The target is a YlbF family regulator from Clostridia.

Target sequence: MNYDALRALEQSLRDSREVLEYKRLKELVEENETTRALIKEHKRLQMLVQMSSMAGQRVPEEEMQRFQQISSLLYAGTDTSRYLVAEMRLQQVMADIYNAINQASGLSLELPGLS

Starting binder sequence: SKARAYIKALAMAMNGFPFDEPFDLKELLSSVRKVLKENGVSEEEIEELADKVREIYEESGGNPSEFRRGLLDFIDELFEEEEQ

Backbone model:
């Protein structure tokens, strides 16, 4: 396996608009401790919702209400909404890379909780 | 604003899509409509967004990655509209 191509991918990712924008917005929004705490809780709830959806399980009503309330707060702010969307776009880039590697290797494994 | 409400509804609905899982367009649109109604968006403007989402879906050919990318590209357009 030629690892030069891996180093090239790493550098391309590090220099990408998606990573640079995500890092810029993360630093900007996390300057405020209250915002940082809201983002951390939003990520916990987002994971809970996604994992429950993949398992065919309901999210407890209180957790769903909290997710909706925090999401509403974060998407109301210009920088926080841009940060959350930038994170989503980077997640899509990572998904594209993962799928390309799986296709190239011939593996057809599904990750737990992703199918 | 309408653009802000659209961004919120789309982004929140997309959070329910697991990585690499086929999406359910009906479920996505149901979530989008719910958020838009809660934000006071008119039925006419709700259907306008729903039509746009269906257009993006058709352009993707049902491919989850292409659909998500199309939605994110549209969200970028909405951010640009807000700046004006």
């Amino acid at each position: 396996m030629n690892y030069d191509a891996l180093r090239a991918l790493e550098q391309s990712l590090r220099d990408s608009r998606e990573v640079l924008e995500y890092k810029r917005l993360k630093e900007l929004v996390e300057e405020n401790e209250t915002t940082r705490a809201l983002i951390k809780e939003h990520k916990r709830l987002q994971m809970l919702v996604q994992m429950s959806s993949m398992a065919g399980q309901r999210v407890p009503e209180e957790e769903m209400q909290r997710f909706q309330q925090i999401s509403s707060l974060l998407y109301a702010g210009t920088d926080t909404s841009r940060y959350l969307v930038a994170e989503m776009r980077l997640q899509q880039v990572m998904a594209d890379i993962y799928n390309a590697i799986n296709q190239a290797s011939g593996l057809s494994l599904e990750l737990p909780g992703l199918s | 604003s309408k653009a802000r409400a659209y961004i919120k509804a789309l982004a929140m609905a997309m959070n329910g899509f697991p990585f690499d899982e086929p999406f359910d367009l009906k479920e996505l649109l149901s979530s989008v409509r719910k958020v838009l109604k809660e934000n006071g968006v008119s039925e006419e403007e709700i259907e306008e967004l729903a039509d746009k989402v269906r257009e993006i879906y058709e352009e993707s050919g049902g491919n989850p990655s292409e659909f998500r990318r199309g939605l994110l590209d549209f969200i970028d357009e909405l951010f640009e509209e807000e700046e004006q």

Every structure and binding effect described here is predicted by computation, and none has been measured in a laboratory.

The first design changes the binder's phenylalanine 17 to methionine, and it is predicted to bind better. Neither side chain makes a lasting contact with the target from this loop position, but nearby Phe19 gains one with the target's Gln91. The more flexible methionine may let the loop settle differently, though that is only an inference. This design becomes the incumbent, the best so far and the base for further edits.

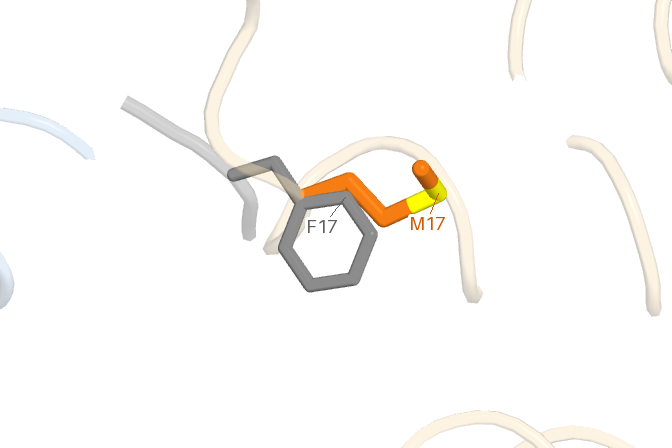
Phenylalanine 17 to methionine, with the old side chain in gray and the new in orange; target residues, blue in these close-ups, are too distant to appear here. In every panel, a dashed line is a polar contact in that particular model; the text follows the consensus of the predictions, so the two can differ.

Next, alanine 11 goes to arginine and aspartate 76 to asparagine. Predicted binding is greatly reduced. In the incumbent, Ala11 in helix 1 rests against the target's Tyr75, and Asp76 in helix 4 forms a salt bridge with the target's Arg89. The new design cannot be placed on the target with confidence. A long, charged arginine could crowd the first site and a neutral asparagine cannot keep the salt bridge, so either edit could be responsible.

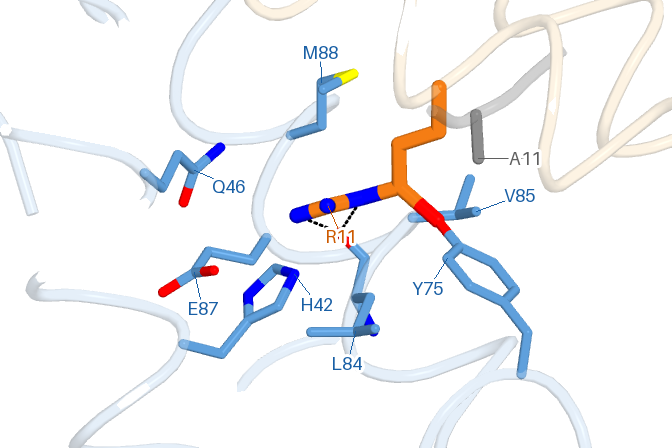
Alanine 11 to arginine, among target residues including Tyr75, Leu84, Val85 and Met88.

With leucine 72 to valine and phenylalanine 79 to tyrosine, the design is predicted to bind much more weakly. Both positions lie in helix 4, where Leu72 nestles against the target's Met88 and Arg89, and Phe79 covers its Ser81, Arg82 and Val85. No reliable bound structure emerges. Valine shortens one hydrophobic contact and tyrosine adds a polar hydroxyl to the other, but their effects cannot be separated.

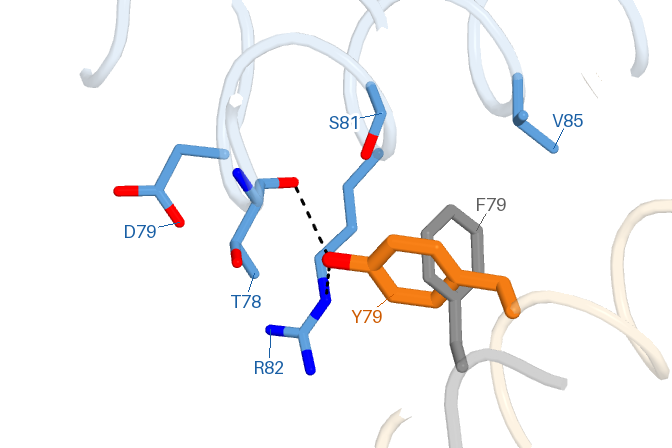
Phenylalanine 79 to tyrosine, beside the target's Thr78, Asp79, Ser81, Arg82 and Val85.

Changing leucine 72 to proline, on its own, has a strongly negative predicted effect. The backbone hydrogen bond to the target's Arg89 survives, but the side-chain packing against Met88 and Arg89 disappears. Helix 1 is affected too: the binder's Arg4 rearranges its hydrogen bonds, and Met12 loses the target's Tyr75. Proline lacks leucine's reach and tends to disrupt helices, which probably explains why the disturbance spreads.

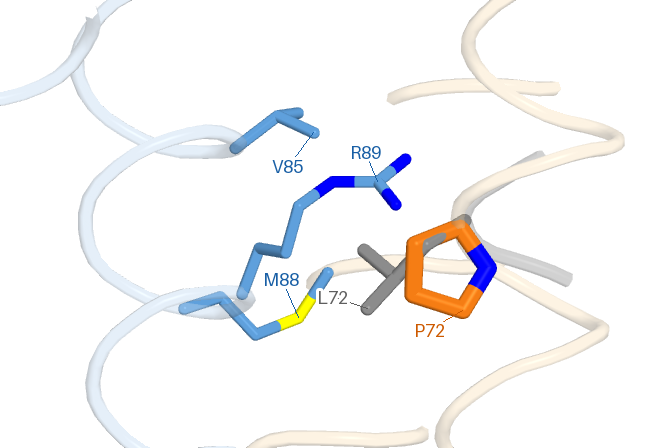
Leucine 72 to proline, facing the target's Val85, Met88 and Arg89.

Aspartate 20 to lysine leaves predicted binding essentially unchanged. This loop residue gives up a hydrogen bond to the target's Asn99, and in exchange forms a salt bridge with Glu110 and touches Ser115. Either charge finds a partner here, and the trade seems to be even. The incumbent keeps its aspartate.

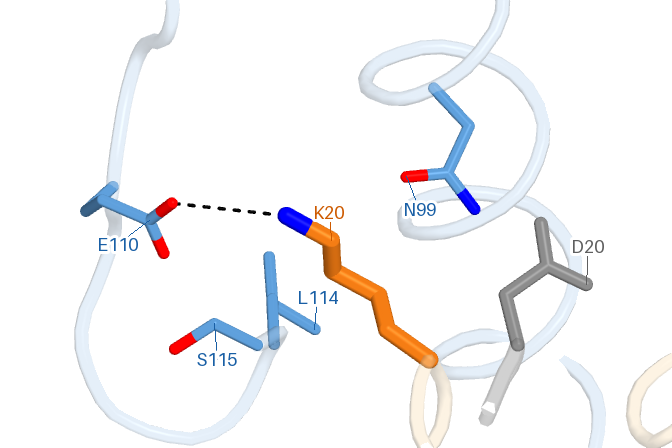
Aspartate 20 to lysine, with the target's Asn99, Glu110, Leu114 and Ser115.

A design combining methionine 12 to isoleucine with phenylalanine 79 to tyrosine is predicted to bind far worse. Met12 in helix 1 reaches both Ser71 and Tyr75 of the target, whereas the shorter, branched isoleucine reaches only Ser71. Tyr79 keeps the old ring's contacts and adds hydrogen bonds to the target's Ser81 and Arg82, while the binder's Arg4 shifts its bonds from Gly77 and Ser81 to Ala76. Extra hydrogen bonds evidently guarantee nothing. Tyr79 has now appeared in two large losses, though never alone.

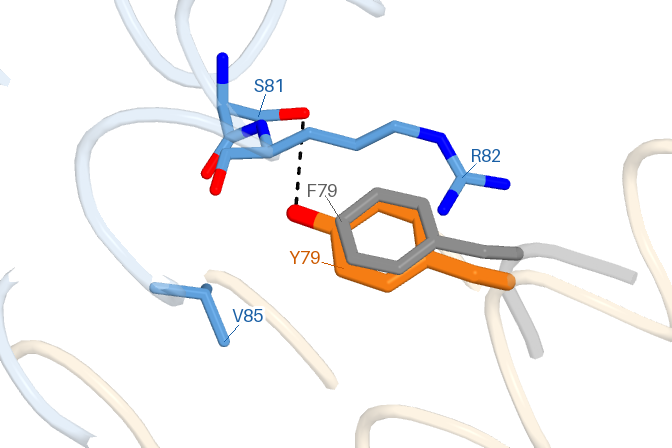
Phenylalanine 79 to tyrosine, against the target's Ser81, Arg82 and Val85.

When alanine 11 goes to serine, predicted binding is reduced. Serine still touches the target's Tyr75, but the binder's Arg4 loses its hydrogen bond to the backbone of Gly77. The likely trouble is the added hydroxyl, which takes up room in largely hydrophobic surroundings and gains no bonding partner on the target.

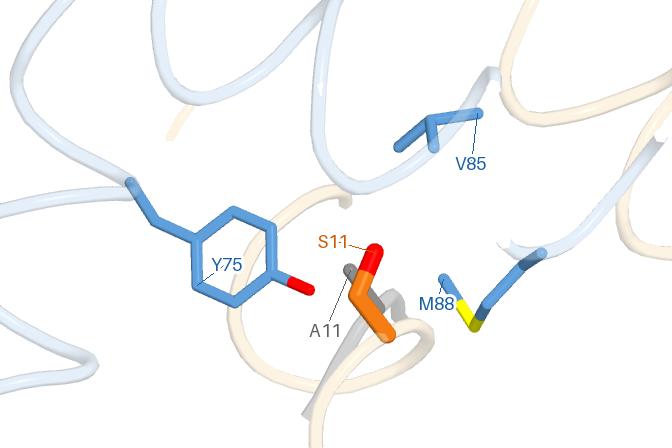
Alanine 11 to serine, near the target's Tyr75, Val85 and Met88.

Methionine 12 to phenylalanine, together with aspartate 20 to tyrosine, gives a design predicted to bind more weakly. Phe12 keeps the target's Ser71 and picks up Phe67 and Gln68, but leaves Tyr75. Tyr20 leans on the target's Ala95 and drops the hydrogen bond to Asn99. The new aromatic contacts apparently do not repay what is lost, though the cost cannot be assigned to one edit.

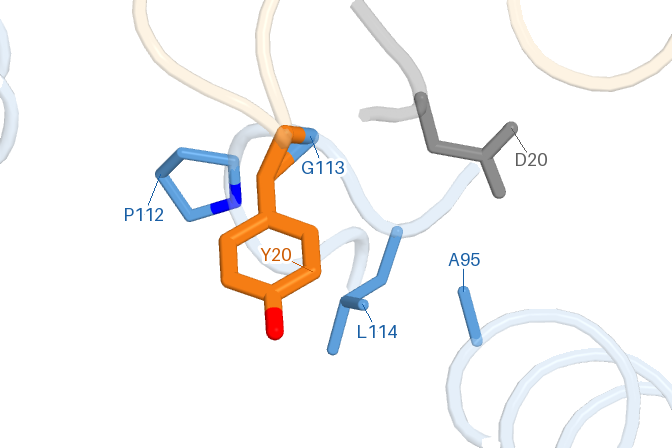
Aspartate 20 to tyrosine, with the old binder laid onto the new pose, near the target's Ala95, Pro112, Gly113 and Leu114.

Alanine 11 to glycine and asparagine 15 to histidine come next, and predicted binding is improved. Asn15 had hydrogen-bonded to the target's Gln46 and touched Phe67. His15 gives up that bond but fits among His42, Phe67, Tyr75 and Met88, and hydrogen-bonds to Tyr75. Its ring suits a site that is both aromatic and polar. Gly11 only grazes Tyr75 and Met88, while the binder's Ile7 gains contact with Tyr75 and Arg4 bonds to the target's Thr78 in place of Gly77.

Positions 11 and 15 are one helical turn apart, so glycine may be making room for the histidine, but neither edit is tested alone. Both join Met17 in the new incumbent.

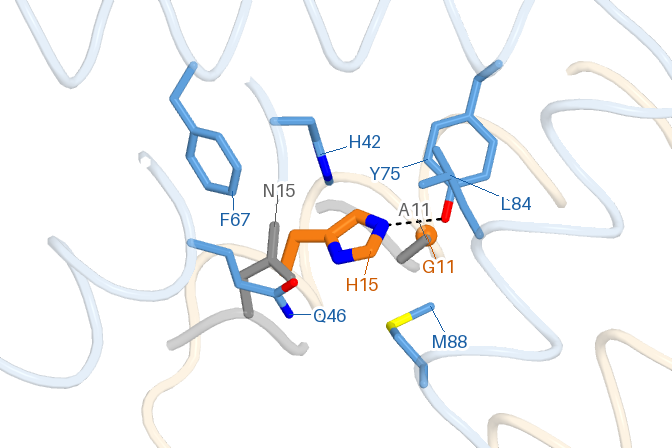
Asparagine 15 to histidine and alanine 11 to glycine, with the target's His42, Gln46, Phe67, Tyr75, Leu84 and Met88.

Serine 30 to alanine makes no real difference to predicted binding. The position is in helix 2, and neither residue engages the target, so there is little to gain or lose at the interface. The incumbent stands.

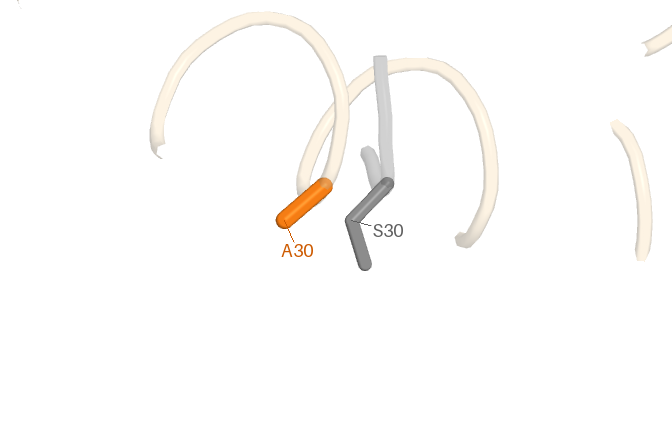
Serine 30 to alanine, with no target residue near enough to draw.

After arginine 4 goes to glutamine, the design is predicted to bind about as well as the incumbent. Arg4, near the start of helix 1, hydrogen-bonds to the target's Thr78 and the backbone of Tyr75, and glutamine holds on to neither. These bonds seem to be worth little, perhaps because water can replace them at the edge of the interface. The edit is not kept.

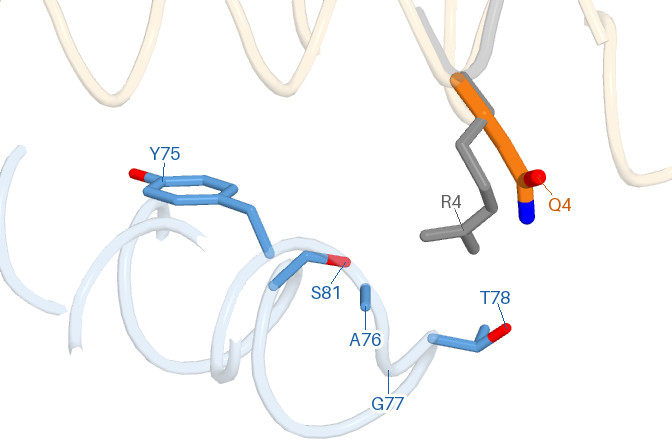
Arginine 4 to glutamine, beside the target's Tyr75, Ala76, Gly77, Thr78 and Ser81.

For methionine 12 to glutamine with isoleucine 75 to leucine, the predicted effect is neutral. Gln12 trades the target's Gln68 for Ser72 while keeping Ser71 and Tyr75. In helix 4, the binder's Leu75 meets the target's Val85 just as isoleucine did. Glutamine is long and unbranched near the backbone, like methionine, and it preserves the Tyr75 contact that isoleucine and phenylalanine lost. Shape may therefore matter more than hydrophobicity at position 12. Neither edit is carried forward.

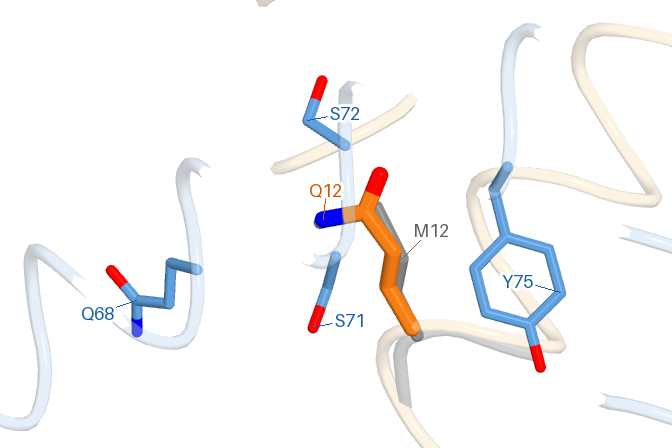
Methionine 12 to glutamine, along the target's Gln68, Ser71, Ser72 and Tyr75.

The design with isoleucine 7 to alanine and serine 65 to alanine is predicted to bind worse. Ile7 had pressed against the target's Tyr75, which alanine scarcely reaches. In helix 4, Ala65 has no hydroxyl to keep the hydrogen bond to the target's Gln92. The binder's His15 gains a backbone hydrogen bond to Gln50, but that apparently falls short of compensating. Either trimmed side chain, or both, could account for the loss.

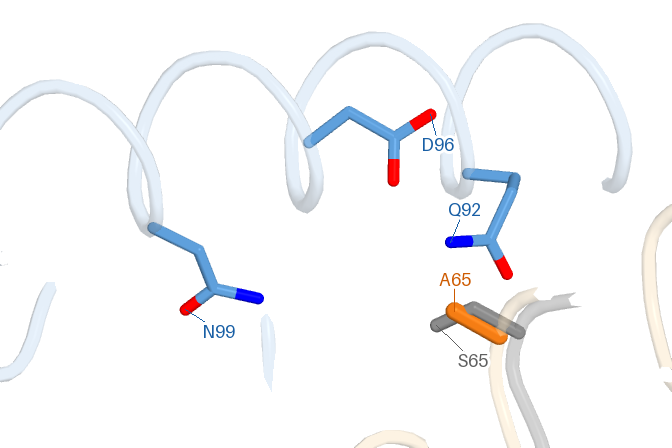
Serine 65 to alanine, opposite the target's Gln92, Asp96 and Asn99.

Phenylalanine 79 to tryptophan leaves predicted binding about level. The larger ring stays on the target's Ser81 and Arg82, gaining Thr78 and losing Val85. The site seems to accept a bigger aromatic without rewarding it, so size alone is unlikely to explain the two designs with Tyr79. Phenylalanine stays.

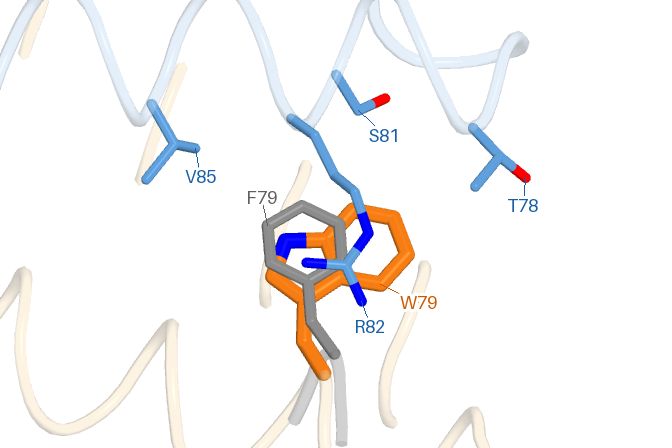
Phenylalanine 79 to tryptophan, over the target's Thr78, Ser81, Arg82 and Val85.

With glutamate 21 to aspartate and glutamate 83 to arginine, predicted binding is little changed. Loop position 21 stays clear of the target either way. Reversing the charge at 83 removes a salt bridge to the target's Arg82, but that pair sits at the far end of helix 4, where exposure to water probably weakens it. The incumbent is retained.

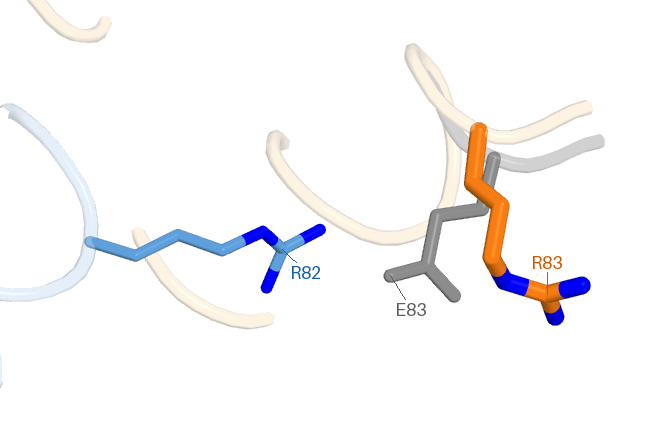
Glutamate 83 to arginine, next to the target's Arg82.

Phenylalanine 19 to leucine, paired with arginine 69 to glutamine, is predicted to bind much as the incumbent does. Leucine loses the ring's contacts with the target's Gln91 and Ala95. In helix 4, Gln69 replaces a salt bridge to the target's Asp96 with a hydrogen bond, and the binder's Ser65 now bonds to Asp96 as well, which may offset the losses. The result also cautions against crediting the earlier gain from Met17 wholly to Phe19. Neither edit is adopted.

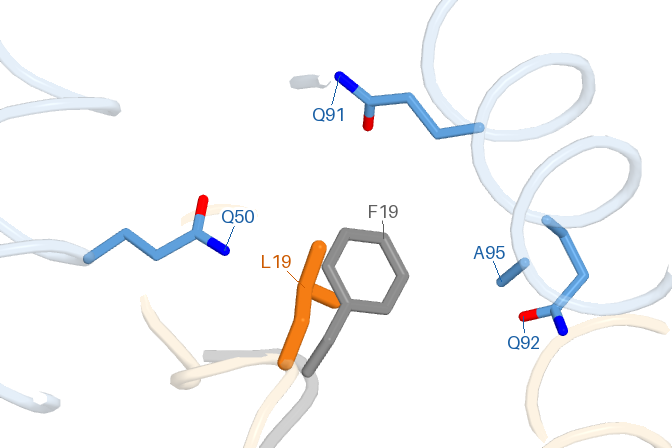
Phenylalanine 19 to leucine, near the target's Gln50, Gln91, Gln92 and Ala95.

Changing glycine 16 to tryptophan has no clear effect on predicted binding. Gly16, at the end of helix 1, only brushes the target's Val49 and Phe67, whereas tryptophan lies against Met64 and Phe67. The contacts do not explain why this added hydrophobic packing brings no gain. The incumbent keeps its glycine.

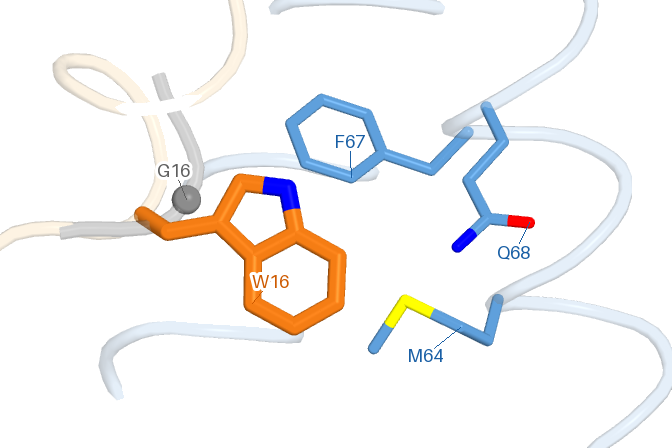
Glycine 16 to tryptophan, beside the target's Met64, Phe67 and Gln68.

The best design overall carries three edits: phenylalanine 17 to methionine, alanine 11 to glycine and asparagine 15 to histidine. It is predicted to bind better than the starting design, with a confidently modelled interface.

Final binder sequence: SKARAYIKALGMAMHGMPFDEPFDLKELLSSVRKVLKENGVSEEEIEELADKVREIYEESGGNPSEFRRGLLDFIDELFEEEEQ

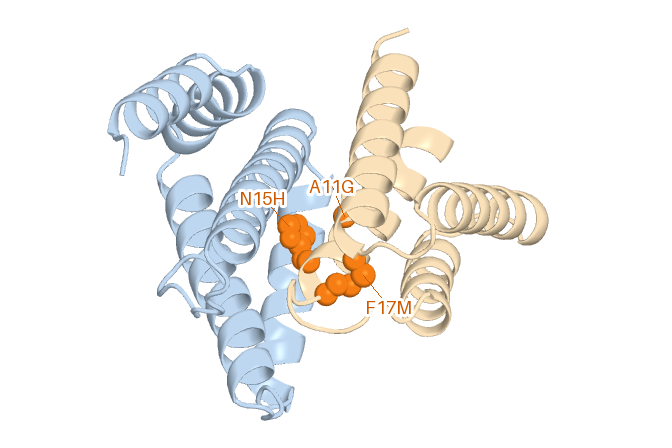
The whole final complex, with the target in pale blue, the binder in pale orange and the side chains that differ from the start as orange spheres.

The predictions favor a binder that grips this target with two helices. Helix 1 surrounds the target's Tyr75, with a sizeable hydrophobic residue at 7, a long flexible one at 12, and glycine at 11 paired with histidine at 15, whose ring also reaches the target's His42, Phe67 and Met88. Lys8 and Met14 add contacts but are never varied.

On helix 4, the predictions favor leucine at 72 against the target's Met88 and Arg89, isoleucine or leucine at 75 against Val85, and phenylalanine or tryptophan at 79. Ser65 bonds to the target's Gln92, and Asp73 and Asp76 pair with its Arg89. All three are sensible to keep, although none is tested alone.

The clearest things to avoid are proline at 72 and serine at 11. Arginine at 11, isoleucine or phenylalanine at 12, valine at 72 and tyrosine at 79 are suspect, but appear only alongside other edits. Binder positions 4, 16, 19, 20, 21, 30, 69 and 83 each tolerate a change with little predicted effect, and extra contacts there bring no clear benefit. What the predictions favor most is a close fit around the target's Tyr75 and Met88.